# Swapping residues in a nanobody against a LytTR family regulator

A phenylalanine on a strand, joined by nearby methionine, leucine and isoleucine side chains, gives this site its oily center. The target is a LytTR family transcriptional regulator from Spirosoma, possibly a single domain of it. Every structure and binding outcome here is a prediction from modeling, not a measurement.

Target: MFPVSTQEAAYFTIEDGLSCMITFDGRKLPLSQTLDVIEEQLDPHQFYRANRQYLIAFGAVKEVEPYYTRKLAVKLKSVKSETVFVSREKSTSFLHWLENR

Starting nanobody, numbered sequentially: QVQLVESGGGLVQAGGSLRLSCAASRRTLSDFNMAWFRQAPGKEREFVAKIGALNGRTTYGDSVKGRFTISRDNAEYLVYLQMDSLKPEDTAVYYCAAIPLFVAGYSSSSPVYWGQGTQVTVSS

Predicted complex (target, then binder):
């Protein structure tokens, strides 16, 4: 039973119905909390709920590109090189979150 | 590995105020929700207040709502419990506790580190 620092977290996602923390060095740590509960506990300046599947750290954002239907494709820095999509409805909020540093 | 040291307890008259402090040995409190519990003689340990590690959200036990305020100073690694309008039934040993935000595979709602406690006595 070892506490895990939020500074190590690149993003949180859902795999096979379970929440997981993915660290910058590529570890996958299953968690019992839902993403909604995890989001509630985190600093919203440092983490953003990109969609139902992903809660991402500011430090994990590598690049952001326009995508079909006015979505944004967010490429992550993690060793897994995930691409995360932000809906048209959230795009302005997401870009403001990125820029408000 | 986290050591917690409470201070600020003492004897106070009913209606009075005290401020308890909890100093953490680790520099990073951002990985822990911090809480106060209390235990009166012959009673079970009772939740008093909790403050979120990162979101600063506070939660209080029903018996202390409106009278007690928890706060934290992450720069000084301190957690406070301001106790106002004290009643004799607030007499107890008060414990600071640290609750990790994330523990792999398990809920993190339980304290893992406890202080030694500080006595608060409220006279009528």
């Amino acid at each position: 039973m070892f506490p895990v620092s939020t500074q190590e977290a690149a993003y949180f996602t859902i795999e096979d119905g379970l929440s997981c923390m993915i660290t910058f060095d590529g570890r996958k740590l299953p968690l019992s909390q839902t993403l909604d509960v995890i989001e509630e506990q985190l600093d919203p300046h440092q983490f953003y709920r990109a969609n139902r599947q992903y809660l991402i750290a500011f430090g994990a954002v590598k690049e952001v590109e326009p995508y079909y239907t006015r979505k944004l494709a967010v490429k992550l820095k993690s060793v897994k090189s995930e691409t995360v999509f932000v809906s048209r409805e959230k795009s302005t909020s997401f870009l403001h979150w990125l820029e408000n540093r | 590995q986290v050591q917690l040291v409470e201070s600020g307890g003492g004897l106070v008259q009913a209606g009075g105020s005290l401020r308890l402090s909890c100093a953490a040995s680790r520099r990073t409190l951002s990985d822990f929700n911090m809480a106060w519990f209390r235990q009166a003689p012959g009673k079970e340990r009772e939740f008093v207040a909790k403050i979120g590690a990162l979101n600063g959200r506070t939660t209080y036990g029903d018996s202390v709502k409106g009278r007690f305020t928890i706060s934290r100073d992450n720069a000084e690694y301190l957690v406070y419990l301001q106790m106002d309008s004290l009643k004799p039934e607030d007499t107890a040993v008060y414990y600071c506790a640290a609750i990790p935000l994330f523990v792999a595979g398990y809920s993190s709602s339980s304290p893992v580190y406890w202080g030694q406690g500080t006595q608060v006595t409220v006279s009528s």

Initially, the binder's CDR3 loop sets Phe102 against target Phe12 and its neighbors, while CDR2 meets the target's Glu40 to Asp43. Each design is built on, and compared with, the best so far: the current lead.

## Leu54→Phe

Would Leu54→Phe be a gain or a loss for binding? A predicted gain, and it becomes the current lead. Both side chains rest on target Leu42 and Asp43, so the broader ring may simply cover that surface better.

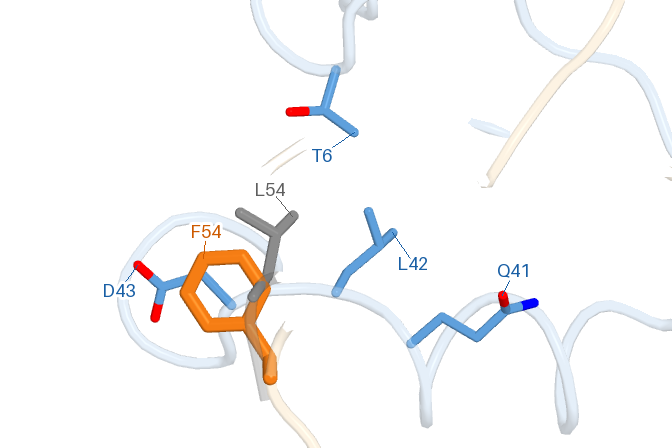
Leu54→Phe near target Leu42 and Asp43, with the old side chain gray, the new one orange and target residues blue. The close-ups each come from a single predicted structure, whose polar contacts are dashed; the text follows the consensus of the predictions, so the two can differ.

## Asn55→Asp and Tyr106→Trp

Is the Asn55→Asp, Tyr106→Trp design a stronger binder? No, it is predicted to be far weaker, with no reliable pose. In the current lead, Asn55 grazes target Glu40 and Tyr106 lies against target Met1. Aspartate may repel the glutamate, or tryptophan may be too bulky.

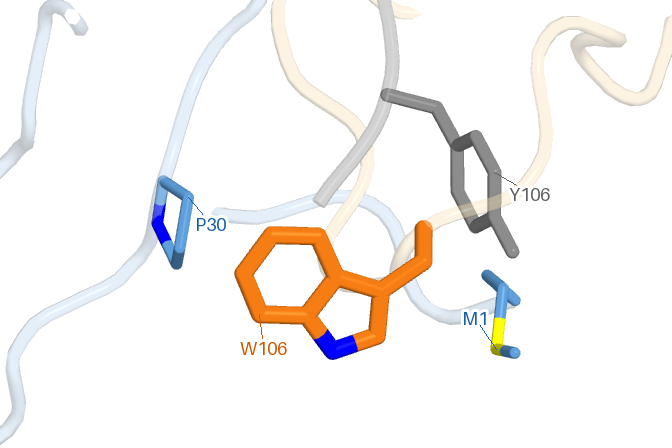
Tyr106→Trp laid onto the earlier pose, with target Met1 and Pro30.

## Phe102→Leu

Is Phe102→Leu likely to hurt the interaction? No, it should help, and it is carried forward. Leucine keeps the backbone hydrogen bond to target Val4 and contact with Thr6 and Phe12, while giving up Met21, Leu31, Ile38 and Leu42. The smaller side chain may let CDR3 settle, since binder Leu101, Tyr106 and Ser107 gain contacts.

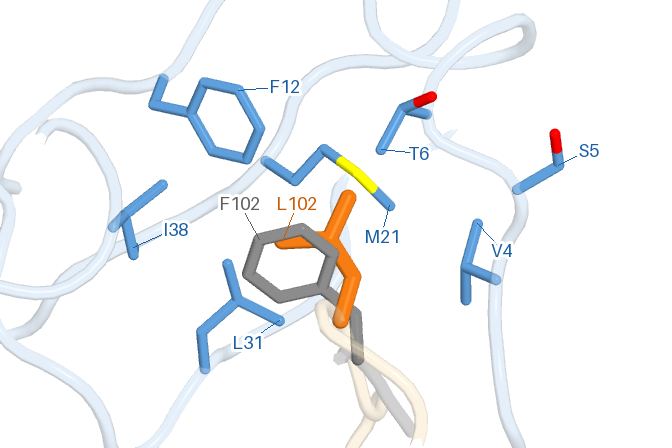
Phe102→Leu among target Val4, Thr6, Phe12, Met21, Leu31 and Ile38.

## Leu101→Ile

Is the Leu101→Ile design expected to keep, gain or lose binding? Likely to keep it, so the current lead stands. Isoleucine still touches target Gln41 but loses Leu42 and a backbone hydrogen bond to Gln33, apparently at little cost.

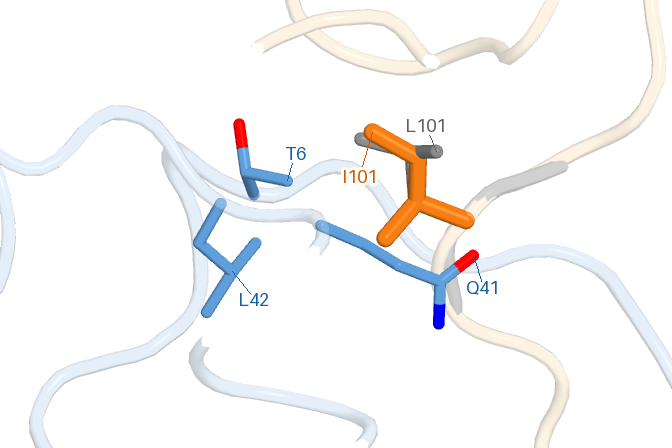
Leu101→Ile beside target Gln41 and Leu42.

## Ala104→Pro

Is Ala104→Pro predicted to raise or lower affinity? Neither: the modeled affinity holds about steady, and the swap is not adopted. Proline has no backbone NH, and the hydrogen bond and contact with target Phe2 disappear. New packing against target Val4 and Leu29 may compensate.

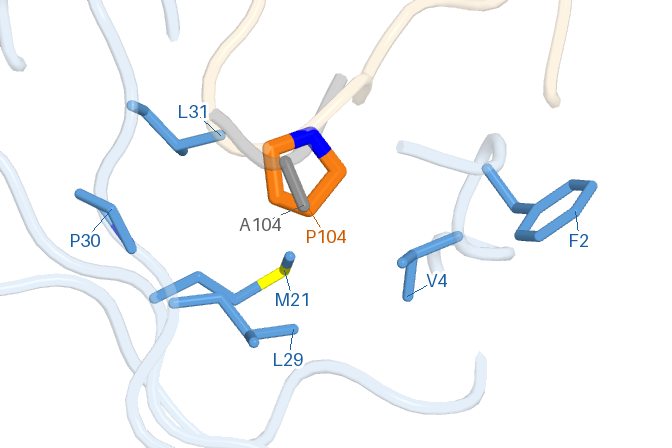
Ala104→Pro near target Phe2, Val4 and Leu29.

## Asn55→Ile

Would Asn55→Ile be a gain or a loss? A predicted loss. Asparagine hydrogen-bonds to the backbone of target Glu40, whereas isoleucine only leans on that residue. Nonpolar contact seems a poor substitute here.

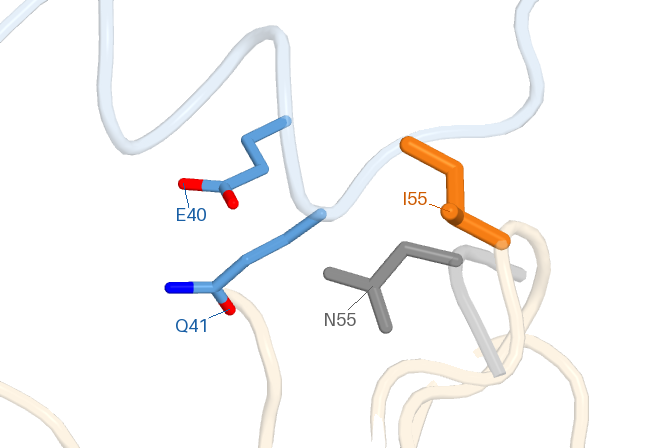
Asn55→Ile beside target Glu40 and Gln41.

## Leu102→Glu and Ser108→Thr

Do Leu102→Glu and Ser108→Thr make a stronger binder? No, the prediction is far weaker, with no trustworthy pose. Leu102 sits against target Val4, Thr6 and Phe12, while Ser108 only brushes target Ser32. A charge in the oily patch is the likelier cause, though neither swap is tested alone.

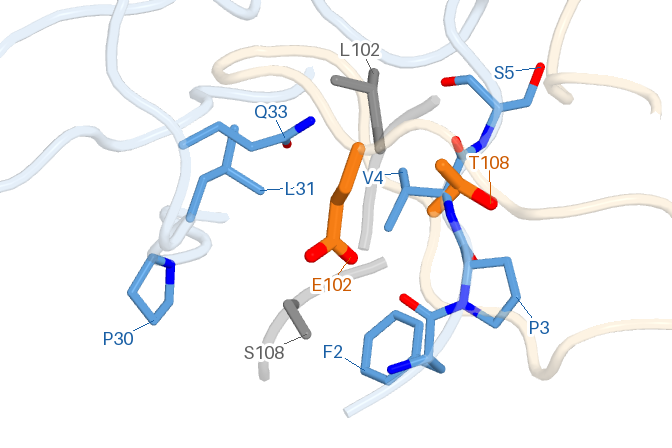
Leu102→Glu and Ser108→Thr laid onto the earlier pose, with target Val4, Leu31 and Gln33.

## Phe32→Tyr and Tyr106→Gly

Are Phe32→Tyr and Tyr106→Gly likely to hurt the interaction? No, they should help, and both join the current lead. In CDR1, Tyr32 grazes target Pro3, where phenylalanine had no lasting contact. Gly106 trades packing against target Pro30 for a backbone hydrogen bond to target Ser32. Glycine's flexibility may allow this, but either swap could supply the gain.

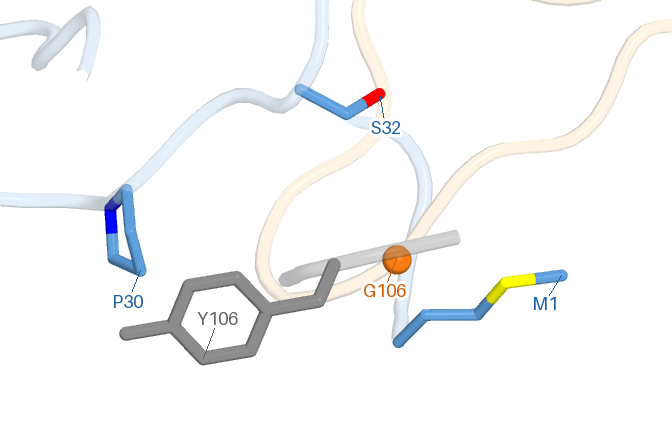
Tyr106→Gly near target Met1, Pro30 and Ser32.

## Pro100→Ile and Ser107→Val

With Pro100→Ile and Ser107→Val, is binding expected to hold, rise or fall? It likely falls sharply, and no dependable pose emerges. Pro100 rests on target Pro3, and Ser107 lightly touches target Met1 and Ser32. Losing the rigid proline or adding branched side chains may distort CDR3.

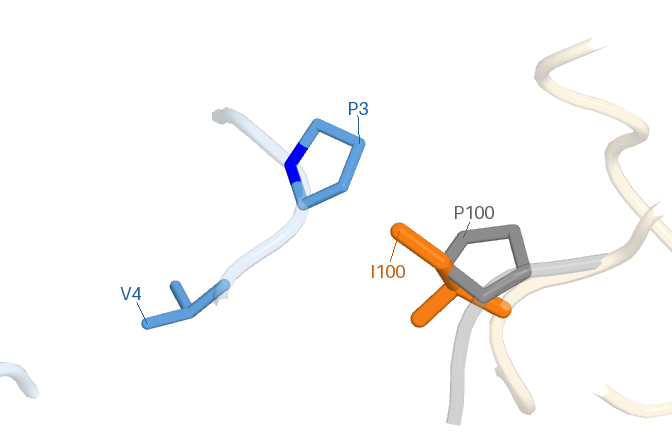
Pro100→Ile laid onto the earlier pose, with target Pro3 and Val4.

## Gly52→Glu and Gly105→Ala

Is the Gly52→Glu, Gly105→Ala design predicted to gain or lose affinity? Likely to gain it, and both swaps are kept. Glu52 reaches target Gln41 with a hydrogen bond that glycine lacked. Ala105 retains the backbone bond to target Pro30 and adds packing on Pro30 and Leu31. Binder Val103 also gains bonds to target Ser32, although binder Asp31 and Pro100 lose contacts. The credit cannot be divided between the swaps.

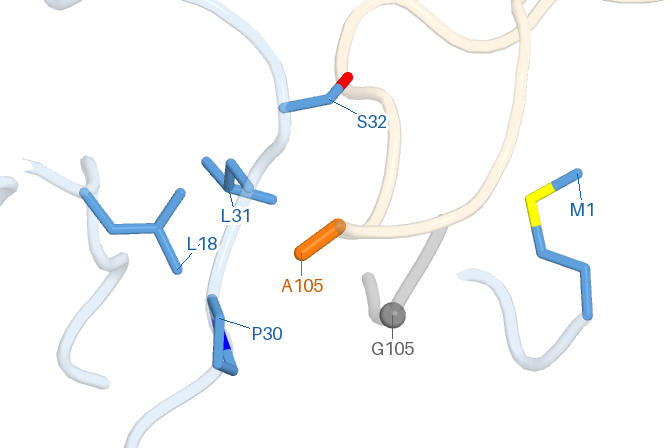
Gly105→Ala beside target Pro30, Leu31 and Ser32.

## Leu101→Ile and Ala105→Gly

Would Leu101→Ile with Ala105→Gly be a gain or a loss? Neither, by prediction, so the current lead stays. Ile101 exchanges target Gln33 and Leu42 for Gln41, and Gly105 keeps only its backbone bond to target Pro30. Binder Glu52 loses its hydrogen bond, but renewed contacts from binder Asp31 to target Ser5 and Thr6 may offset the losses.

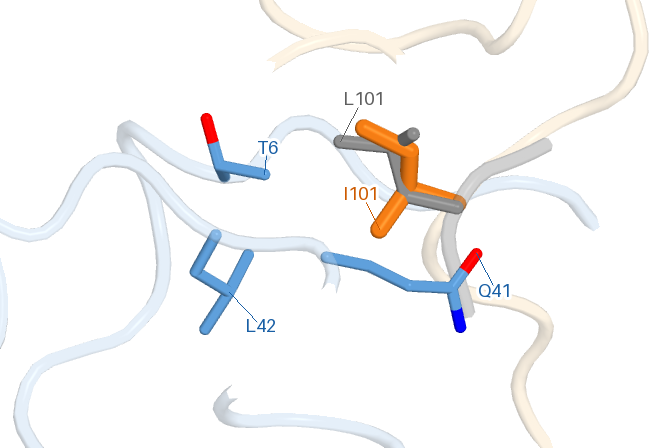
Leu101→Ile near target Thr6, Gln41 and Leu42.

## Asn55→Arg and Ala105→Met

Is the Asn55→Arg, Ala105→Met design a stronger binder? No, it is modeled as much weaker. Arg55 keeps the bond to target Glu40 and reaches Pro44, while Met105 extends to target Leu18 and Ser32. Yet binder Glu52, Leu102 and Val103 lose interactions, suggesting that one or both long side chains displace their neighbors.

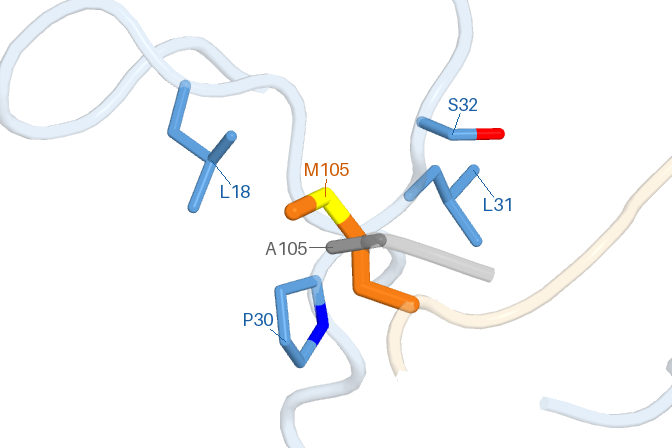
Ala105→Met among target Leu18, Pro30, Leu31 and Ser32.

## Val103→Tyr and Tyr113→Phe

Are Val103→Tyr and Tyr113→Phe likely to hurt the interaction? Yes, they likely hurt it badly. Tyr103 keeps valine's contacts with target Gln33 and its backbone pairing with Ser32, but drops a further bond to Ser32. Phe113 sits more firmly on target Pro3. These modest changes do not explain so large a loss.

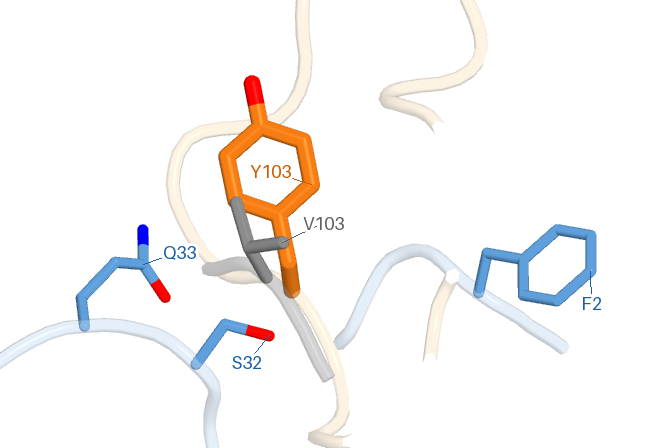
Val103→Tyr near target Phe2, Ser32 and Gln33.

## Val103→Asn

Is the Val103→Asn design expected to keep, gain or lose binding? Likely to lose a great deal, with no credible pose. Valine packs against target Gln33 while its backbone bonds to Ser32 and Gln33. Its branched shape favors an extended backbone, which asparagine may fail to maintain.

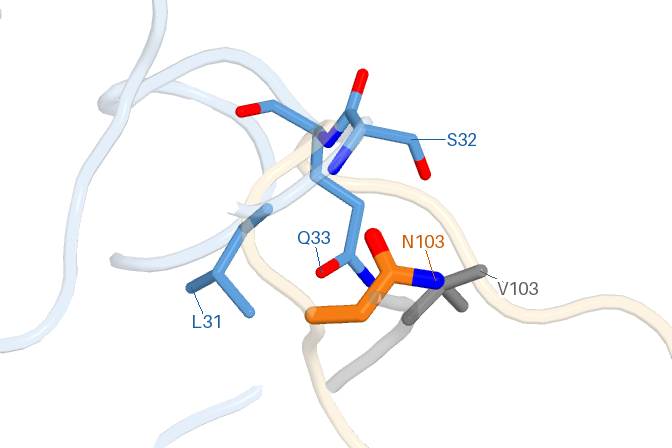
Val103→Asn laid onto the earlier pose, with target Leu31, Ser32 and Gln33.

## Phe54→Lys and Asn55→Ser

Is the Phe54→Lys, Asn55→Ser design predicted to gain or lose affinity? Likely to lose it heavily. Lys54 touches target Leu42 but no longer Asp43, despite their opposite charges, and the shorter Ser55 misses target Glu40. Binder Arg57 loses its salt bridge to Glu40 and binder Glu52 its bond to Gln41, so CDR2 appears to loosen as a whole.

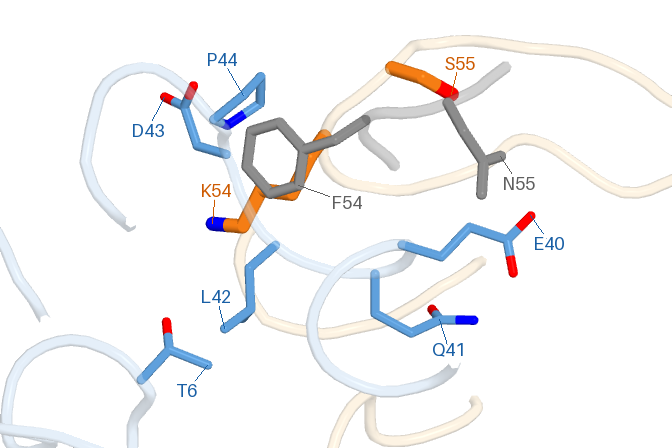
Phe54→Lys and Asn55→Ser near target Glu40, Gln41, Leu42 and Asp43.

## Asp31→Gln and Phe54→Tyr

Would Asp31→Gln with Phe54→Tyr be a gain or a loss? Neither is predicted, and the current lead remains. Binder position 31 only shifts its faint contact from target Ser5 and Thr6 to Gln7. Tyr54 keeps a ring on target Leu42 and Asp43 and adds Pro44, with no evident benefit.

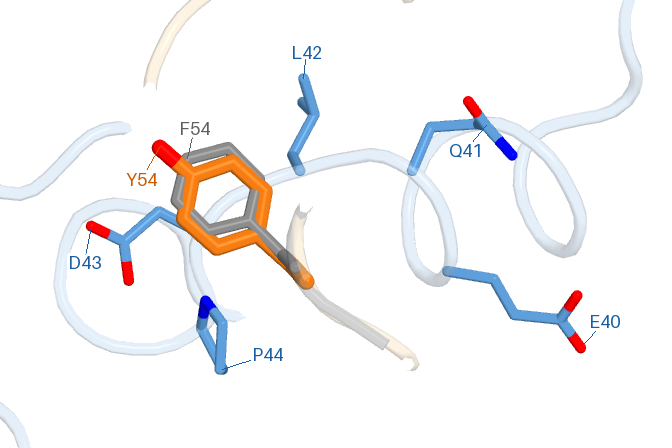
Phe54→Tyr beside target Leu42, Asp43 and Pro44.

## Pro100→Arg and Val103→Tyr

Do Pro100→Arg and Val103→Tyr make a stronger binder? No, it is predicted to be far weaker, and the pose shifts. Neither residue at position 100 holds a steady contact, while Tyr103 loses valine's hold on target Ser32 and Gln33. Either swap may reshape CDR3, though both designs carrying Tyr103 fare poorly.

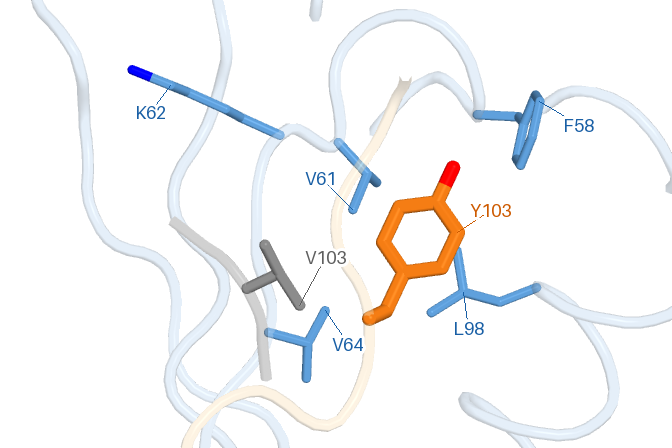
Val103→Tyr with the old binder laid onto the new pose, near target Phe58, Val61, Lys62, Val64 and Leu98.

## The resulting nanobody

The best design carries Phe32→Tyr, Gly52→Glu, Leu54→Phe, Phe102→Leu, Gly105→Ala and Tyr106→Gly. It is predicted to bind far better than the starting nanobody, with a confidently modeled interface.

Its sequence: QVQLVESGGGLVQAGGSLRLSCAASRRTLSDYNMAWFRQAPGKEREFVAKIEAFNGRTTYGDSVKGRFTISRDNAEYLVYLQMDSLKPEDTAVYYCAAIPLLVAAGSSSSPVYWGQGTQVTVSS

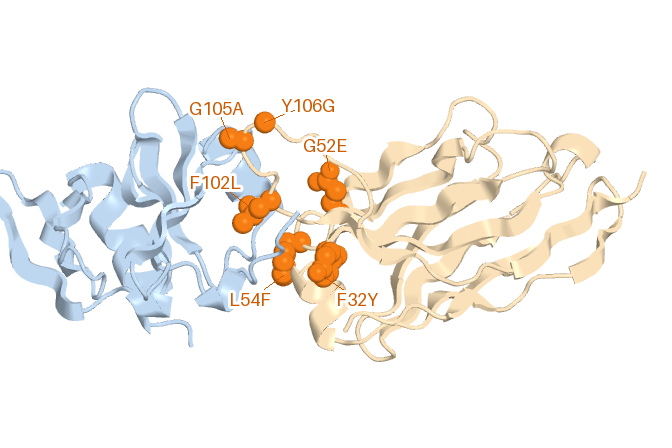
The whole final complex, with the target pale blue, the binder pale orange and side chains that differ from the start as orange spheres.

## What this target wants from a binder

In CDR3, the predictions favor a medium nonpolar side chain at 102, where leucine meets target Thr6, Phe12, Leu31 and Ile38. They favor valine at 103 and alanine or glycine at 105, whose backbones bond to target Ser32 and Pro30 respectively. Position 101 accepts leucine or isoleucine, and 104 tolerates proline.

In CDR2, they favor an aromatic ring at 54 over target Leu42 and Asp43, and asparagine at 55 for the backbone of target Glu40. Binder Arg57 pairs with Glu40, while binder Asn33 and Glu52 hydrogen-bond to target Gln41.

The models argue against replacing Val103 with asparagine or Asn55 with isoleucine. Less certainly, since these swaps come in pairs, they disfavor a charge at 102, bulk at 103 or 105, lysine at 54, other replacements at 55 and the loss of Pro100. Extra contacts alone do not reliably improve predicted binding.